Shaping a nanobody against a DUF2274 protein

How does one binder satisfy greasy side chains, carboxylates and bare backbone at once? This site on a DUF2274 domain-containing protein from Alphaproteobacteria presents all three, with helices bearing hydrophobic and acidic residues beside a glycine-rich loop. None of the binders here has been made or tested, and all structures and binding effects are predictions.

Target sequence: MNRLKITGIEDDTPVKVTSEVPAAVHRDLIDYGKAMGEGGGKVVEPAKLLPEMARLFMASDRGFVRGRKSRRP

Starting nanobody: QVQLVESGGGVVQPGRSLRLSCAASGSIFSLIRMGWYRQAPGKQRELVASIEILGSDTNYADSVKGRFTISRDNSKNTMYLQMNSLKPEDTAVYYCYAKEFQSSRVPGRGYTDYWGQGTQVTVSS

Structure prediction before any mutation:
Amino acid sequence: MNRLKITGIEDDTPVKVTSEVPAAVHRDLIDYGKAMGEGGGKVVEPAKLLPEMARLFMASDRGFVRGRKSRRP
Amino acid sequence: QVQLVESGGGVVQPGRSLRLSCAASGSIFSLIRMGWYRQAPGKQRELVASIEILGSDTNYADSVKGRFTISRDNSKNTMYLQMNSLKPEDTAVYYCYAKEFQSSRVPGRGYTDYWGQGTQVTVSS
Repeated sequence: MNRLKITGIEDDTPVKVTSEVPAAVHRDLIDYGKAMGEGGGKVVEPAKLLPEMARLFMASDRGFVRGRKSRRP
Repeated sequence: QVQLVESGGGVVQPGRSLRLSCAASGSIFSLIRMGWYRQAPGKQRELVASIEILGSDTNYADSVKGRFTISRDNSKNTMYLQMNSLKPEDTAVYYCYAKEFQSSRVPGRGYTDYWGQGTQVTVSS
């Protein structure tokens, strides 16, 4: 069923995604979060790191970023 | 190894603005934090502003709050410092700084600090 096309409203409500990571990846996530706490920062838990890592990847990937920019003349 | 290259320094009159840039070599994914430090003649190097790579939380020295803004371009490995309402006391060499994550499988503190060569900012009549 198609929704009505209503412009000017963007839905940025958080969406839950559930997945597993390898144990070695989890250890590195813990270590990254601890390193954030060095030198005056705060320690950050893995669950908060994962969404930001995904955001950073999409914002920094040359192919992904170029695809968005080339659609805007 | 991470290399940091600053640009945008110069001589300006009080009240004017400058924008510093710092380009970092290598992958942004290995970085934890980037920032700007400054050192005036005869003084210790002090933090000006920093930004966490994940989450984009920022930190500012009290002396620059409201006048300076740190930011980064997520599509590039580049950080910026917008310096508005410059004062003679802002005169210093400004250094780009980066903290790189080191895996726990590498001996050390879990990170490495890198410094740029510095760029001179002079605010004078």

Numbering runs sequentially along each chain rather than following an antibody scheme. Residues belong to the nanobody unless labelled as the target's. Each round modifies the working design, the best so far, and is compared with it.

Round 1. I53R+S103N+S104N is predicted to impair binding severely. In the starting design, S103 and S104 hydrogen-bond to target D28 and D31 respectively, while I53 grazes target L56. The variant has no reliable pose, so we can only infer that the longer asparagines fit poorly or that arginine is unwelcome beside leucine.

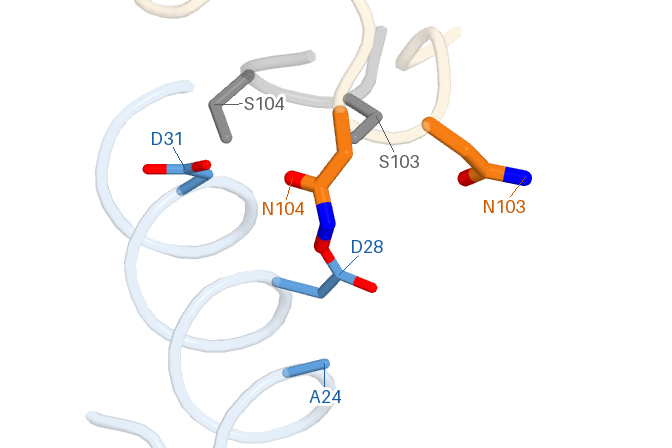
S103N and S104N near target D28 and D31, with old side chains gray, new ones orange and target residues blue. Throughout, dashed lines are the polar contacts of just the one model drawn; some don't hold up in repeat predictions, and the text doesn't count them.

Round 2. E52Y+G55K+F101T also brings a large predicted impairment. Beforehand, E52 rests on target M36, G55 lies at the edge of target E52, and F101 covers target D31 and Y32. Losing that aromatic cover is one plausible cause, but the variant cannot be placed with confidence.

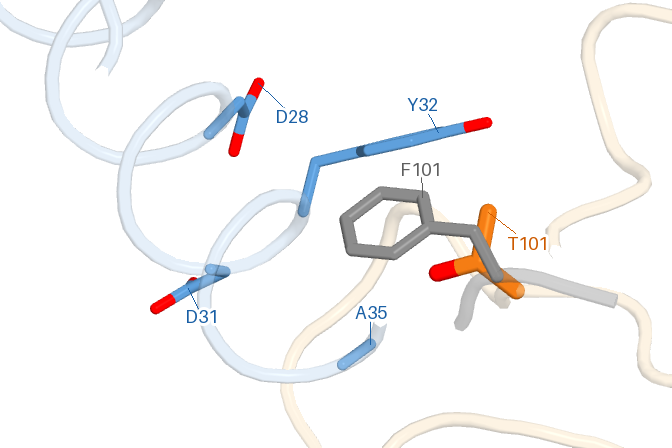
F101T beside target D28, D31, Y32 and A35.

Round 3. I28L+R33K+Y111I is predicted to impair binding. I28 ordinarily meets target L56, Y111 meets target E38, and R33 hydrogen-bonds to the backbone of target M36 and E38. Lysine keeps the charge but lacks arginine's planar array of donors. That may matter, although no dependable pose is available to show it.

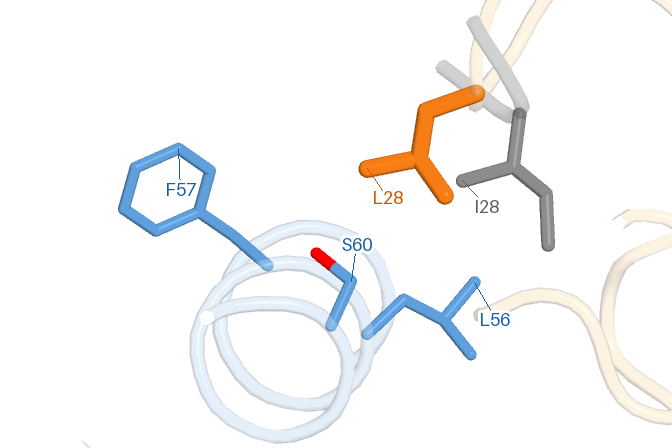
I28L beside target L56, F57 and S60.

Round 4. G110L leaves predicted binding about the same. Where glycine only brushes target A35, leucine reaches target D31, K34, A35 and E38. K99 also gains a hydrogen bond to the backbone of target A35, and R105 a salt bridge to target D28. These added contacts do not explain the flat result, and the starting sequence remains the working design.

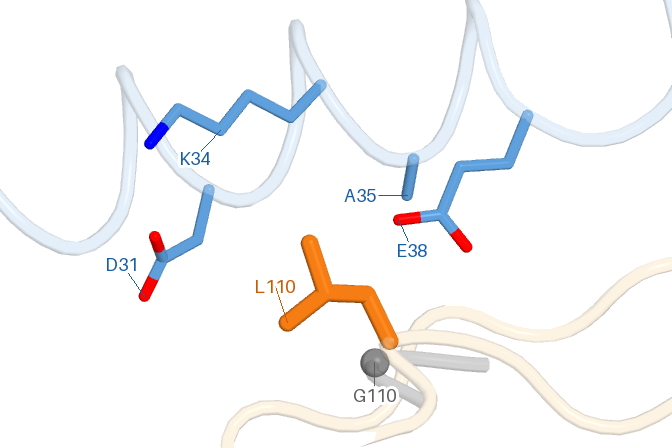
G110L among target D31, K34, A35 and E38.

Round 5. I32P is predicted to improve binding and is carried forward. Proline touches the same target residues as isoleucine, Y32, A35 and M36, but the pose shifts. The backbone hydrogen bond to target Y32 passes from L31 to F29. F29 also gains target M53 and I53 gains target M36, while L54 leaves target Y32 and M53. Because proline restricts the backbone, it may hold CDR1 in a shape that suits this helix.

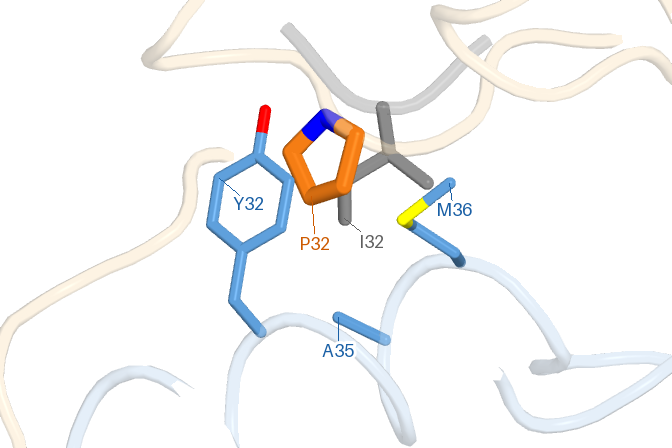
I32P against target Y32, A35 and M36.

Round 6. R33S+S104R is expected to impair binding greatly. In the working design, R33 bonds to the backbone of target M36 and E38, and S104 now bonds to target D28 through both backbone and side chain. Either set of bonds could be at stake, and the variant yields no trustworthy pose.

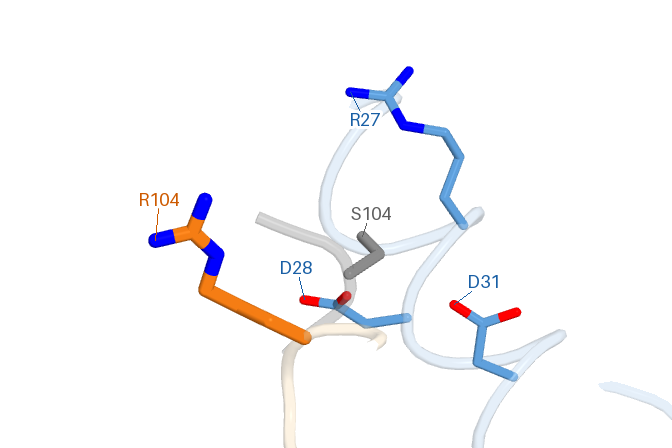
S104R near target R27, D28 and D31.

Round 7. With R33I+I53V+F101L, predicted binding is heavily impaired. Isoleucine cannot supply the side-chain hydrogen bonds of R33. The other mutations shrink I53, which lies on target M36 and L56, and F101, which lies on target D28, D31 and Y32. The new arrangement is uncertain, and all three could contribute.

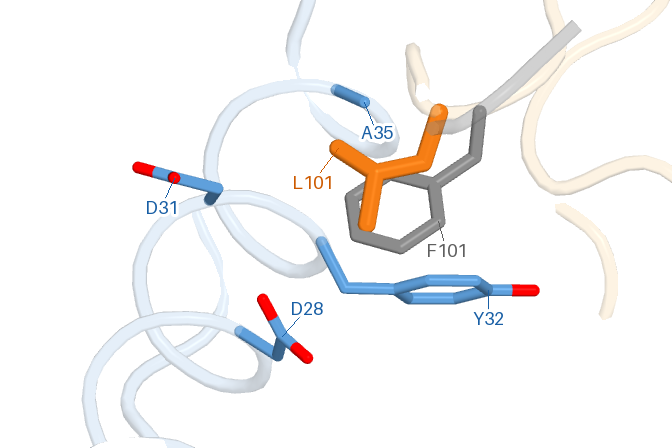
F101L laid onto the earlier pose, with target D28, D31, Y32 and A35.

Round 8. R33S alone is predicted to impair binding severely. No convincing pose emerges, but the cause is now isolated to one position. Serine is presumably too short to reach the backbone of target M36 and E38, where arginine can donate to carbonyls near the helix end. This mutation would suffice to explain round 6.

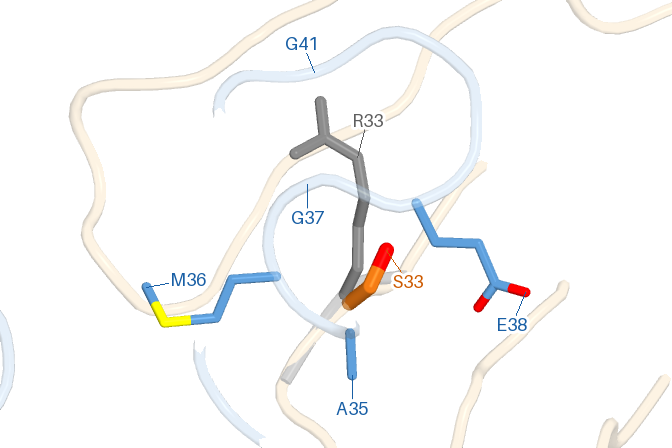
R33S laid onto the earlier pose, near target M36, G37 and E38.

Round 9. A large impairment is predicted for F29Y+D57Q+S104F. F29 sits against target M53, L56 and F57, a nonpolar patch where a hydroxyl could be costly to bury. D57 bonds to the backbone of target K42, and S104 to target D28. Without a reliable model of the variant, these possible losses cannot be separated.

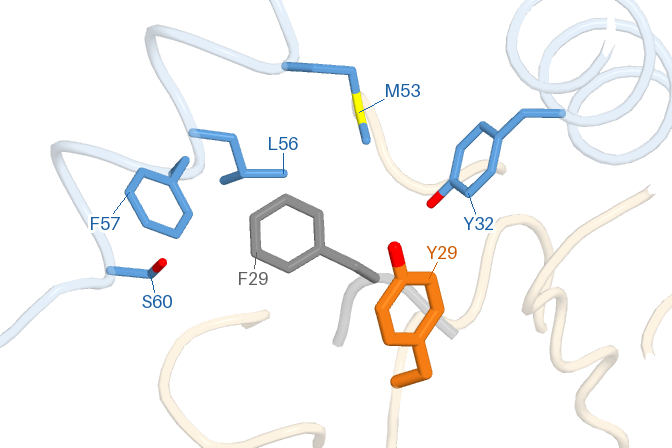
F29Y laid onto the earlier pose, with target Y32, M53, L56 and F57.

Round 10. E52D+G110F is predicted to improve binding, and both mutations join the working design. The shorter D52 keeps contact with target M36, and F110 lies across target D31, K34 and A35, where glycine had no steady partner. Y111 gains packing and a hydrogen bond with target E38, while S104 loses its bonds to target D28. Extra coverage of the helix may help, but leucine offered that in round 4 without benefit, so F110 cannot take sole credit.

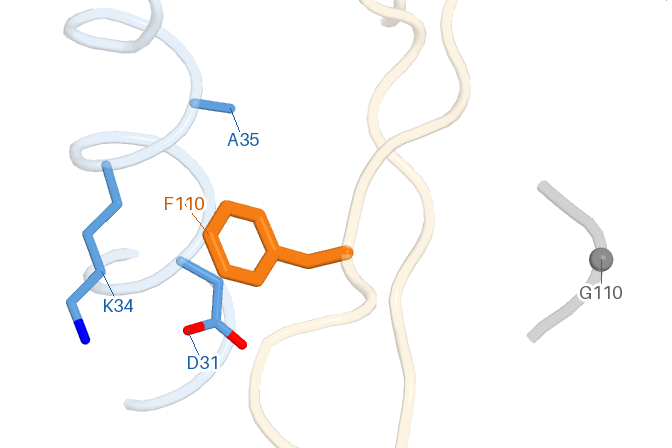
G110F by target D31, K34 and A35, with the old binder laid onto the new pose.

Round 11. F101M impairs predicted binding. Methionine retains target D31 and Y32 but loses target D28, and S103 loses its hydrogen bond to that same aspartate. The broad, rigid ring probably both covers the helix and steadies the neighboring stretch of CDR3.

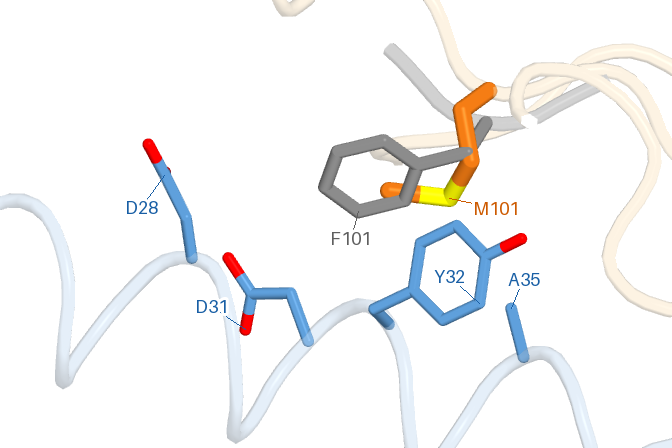
F101M beside target D28, D31, Y32 and A35.

Round 12. P32W+N59H+F110K is predicted to impair binding sharply. Tryptophan may be too bulky for proline's place against target Y32, A35 and M36. The mutations also alter N59, which bonds to the backbone of target G39, and put a positive charge near target K34. These remain guesses, since the pose is unresolved.

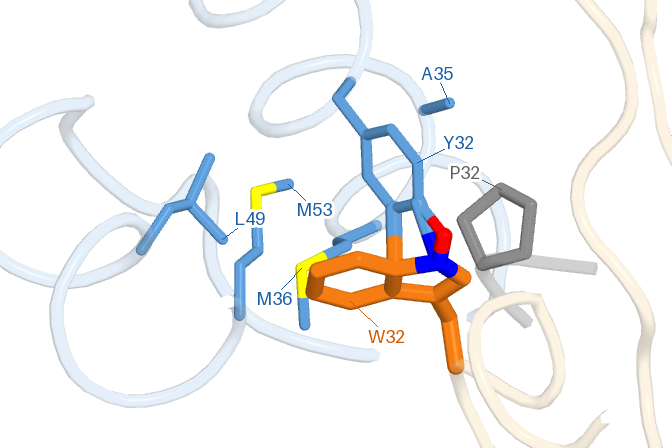
P32W among target Y32, A35, M36 and M53.

Round 13. For S50Q+S103Q, the prediction is strongly impaired binding. S50 just reaches target G39, and S103 hydrogen-bonds to target D28. Glutamine may be too long at one or both positions, though the variant settles into no clear pose.

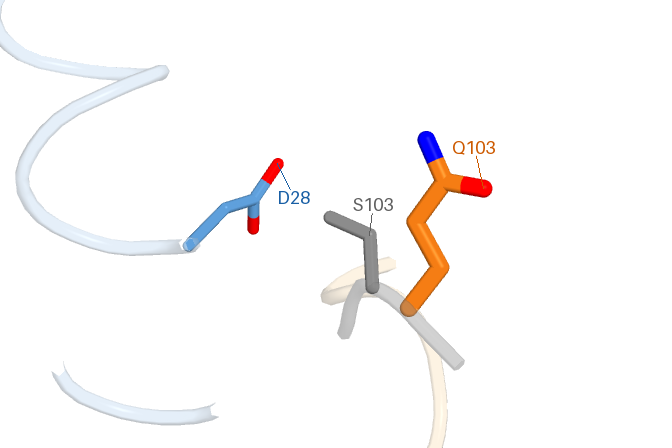
S103Q laid onto the earlier pose, beside target D28.

Round 14. S104G makes no appreciable difference to predicted binding and is not adopted. By this stage the serine has no steady target contact, and glycine only skims target D28, so the side chain appears dispensable.

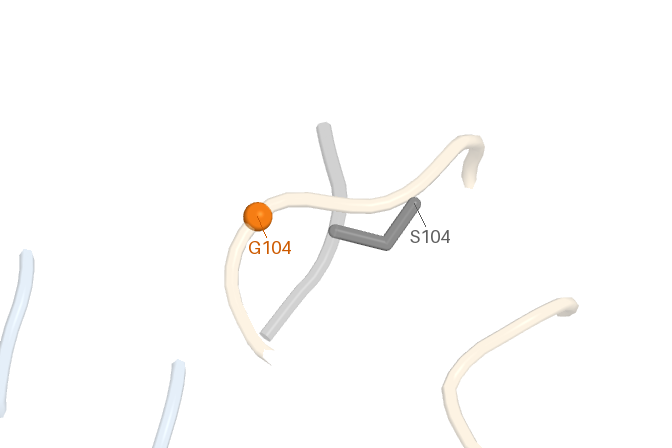
S104G, with no target residue near enough to draw.

Round 15. N59Y+Y97W+S104G is predicted to improve binding, and all three are kept. Y59 trades a hydrogen bond with the backbone of target G39 for packing on target G40. W97 reaches target E38 and G39, where tyrosine made no lasting contact. Nearby, R33 gains packing on target E38, L47 meets target G39, and S50 bonds to that glycine's backbone, although D57 loses target G41 and F110 loses target A35. Since S104G alone is neutral, the aromatic pair is the likelier cause. Glycines leave their backbone exposed, letting flat rings lie close.

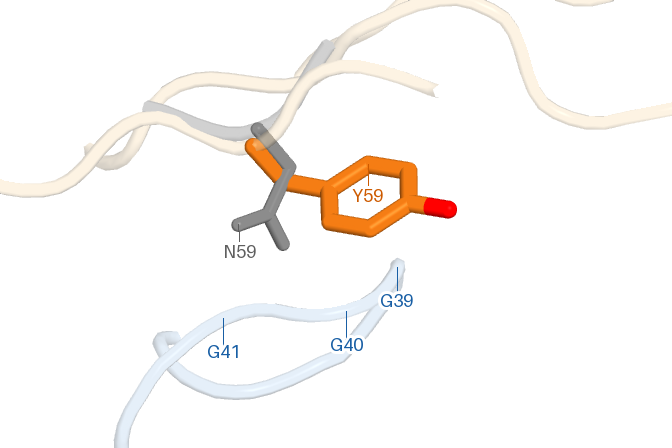
N59Y alongside target G39, G40 and G41.

Round 16. F29L+L54G is expected to impair binding. L29 keeps the backbone hydrogen bond to target Y32 and the contact with target F57, but no longer reaches target M53 or L56. G54 gives up leucine's packing on target M36 and scarcely meets target E52. Both mutations thin the packing, which probably accounts for the loss.

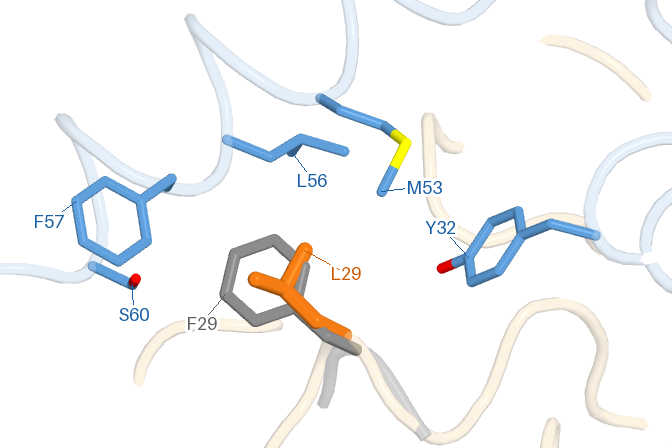
F29L near target Y32, M53, L56 and F57.

Round 17. Predicted binding is greatly impaired by P32I+Y59N. These reversions remove the proline against target Y32, A35 and M36 and the ring on target G40, leaving no credible pose. The starting design accommodates both original residues, so their cost seems to depend on the mutations made since.

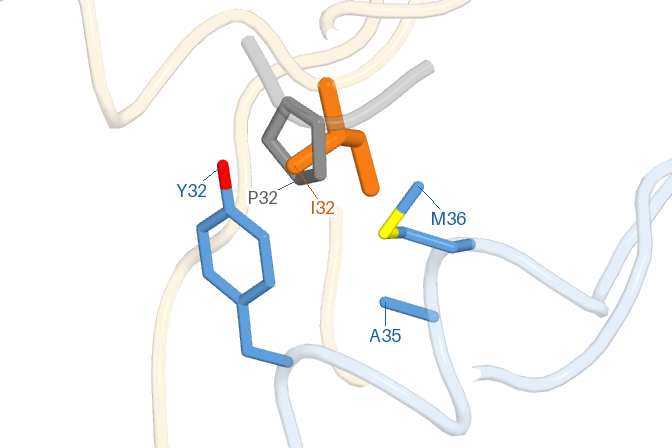
P32I beside target Y32, A35 and M36.

Round 18. E100Y+S103M+Y111M is predicted to improve binding and becomes the working design. M103 rests on target D28, which serine by now only grazes. M111 keeps target A35 but gives up tyrosine's packing and hydrogen bond with target E38. Position 100 has no steady target contact before or after. The contacts offer no clear explanation for the gain.

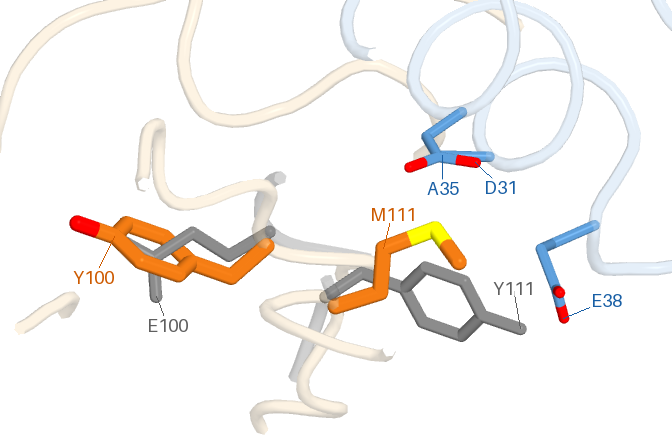
Y111M and E100Y, with target D31, A35 and E38.

Round 19. M103S+T112D leaves predicted binding essentially unchanged and is set aside. S103 loses most of the contact with target D28, and neither residue at 112 engages the target. Unless the two mutations offset each other, methionine at 103 contributes little.

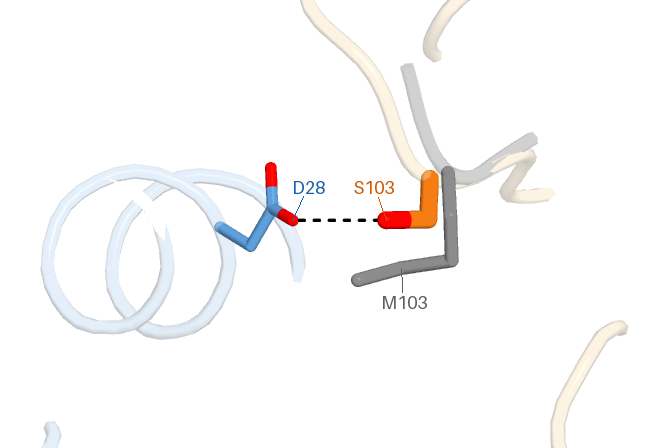
M103S next to target D28.

The best design overall is that of round 18, carrying I32P+E52D+N59Y+Y97W+E100Y+S103M+S104G+G110F+Y111M. It is predicted to bind far better than the start, with moderate confidence in the modelled interface.

Final nanobody: QVQLVESGGGVVQPGRSLRLSCAASGSIFSLPRMGWYRQAPGKQRELVASIDILGSDTYYADSVKGRFTISRDNSKNTMYLQMNSLKPEDTAVYYCWAKYFQMGRVPGRFMTDYWGQGTQVTVSS

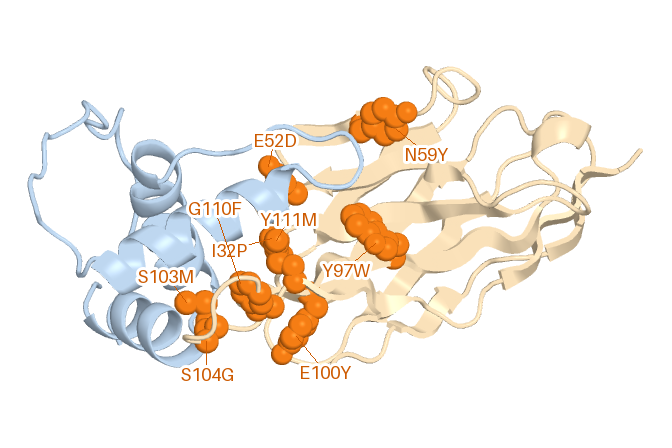
The final complex, with the target pale blue, the nanobody pale orange and the mutated side chains as orange spheres.

What does this target want? The predictions favor arginine at 33 to bond with the backbone of target M36 and E38, and proline at 32 against target Y32, A35 and M36. They also favor phenylalanine at 101 over target D31 and Y32. Single mutations support each of these choices.

Evidence from combined mutations favors phenylalanine at 29 on target M53, L56 and F57, aliphatic bulk at 53 and 54 around target M36, and aromatic rings at 59 and 97 along the target's glycine-rich loop. Aspartate at 52 and phenylalanine at 110 are supported only as a pair. Serine or methionine appears acceptable at 103, and serine or glycine at 104. The predictions argue most clearly against replacing R33 or the ring of F101, and more tentatively against trimming the hydrophobic contacts or crowding positions 32 and 50.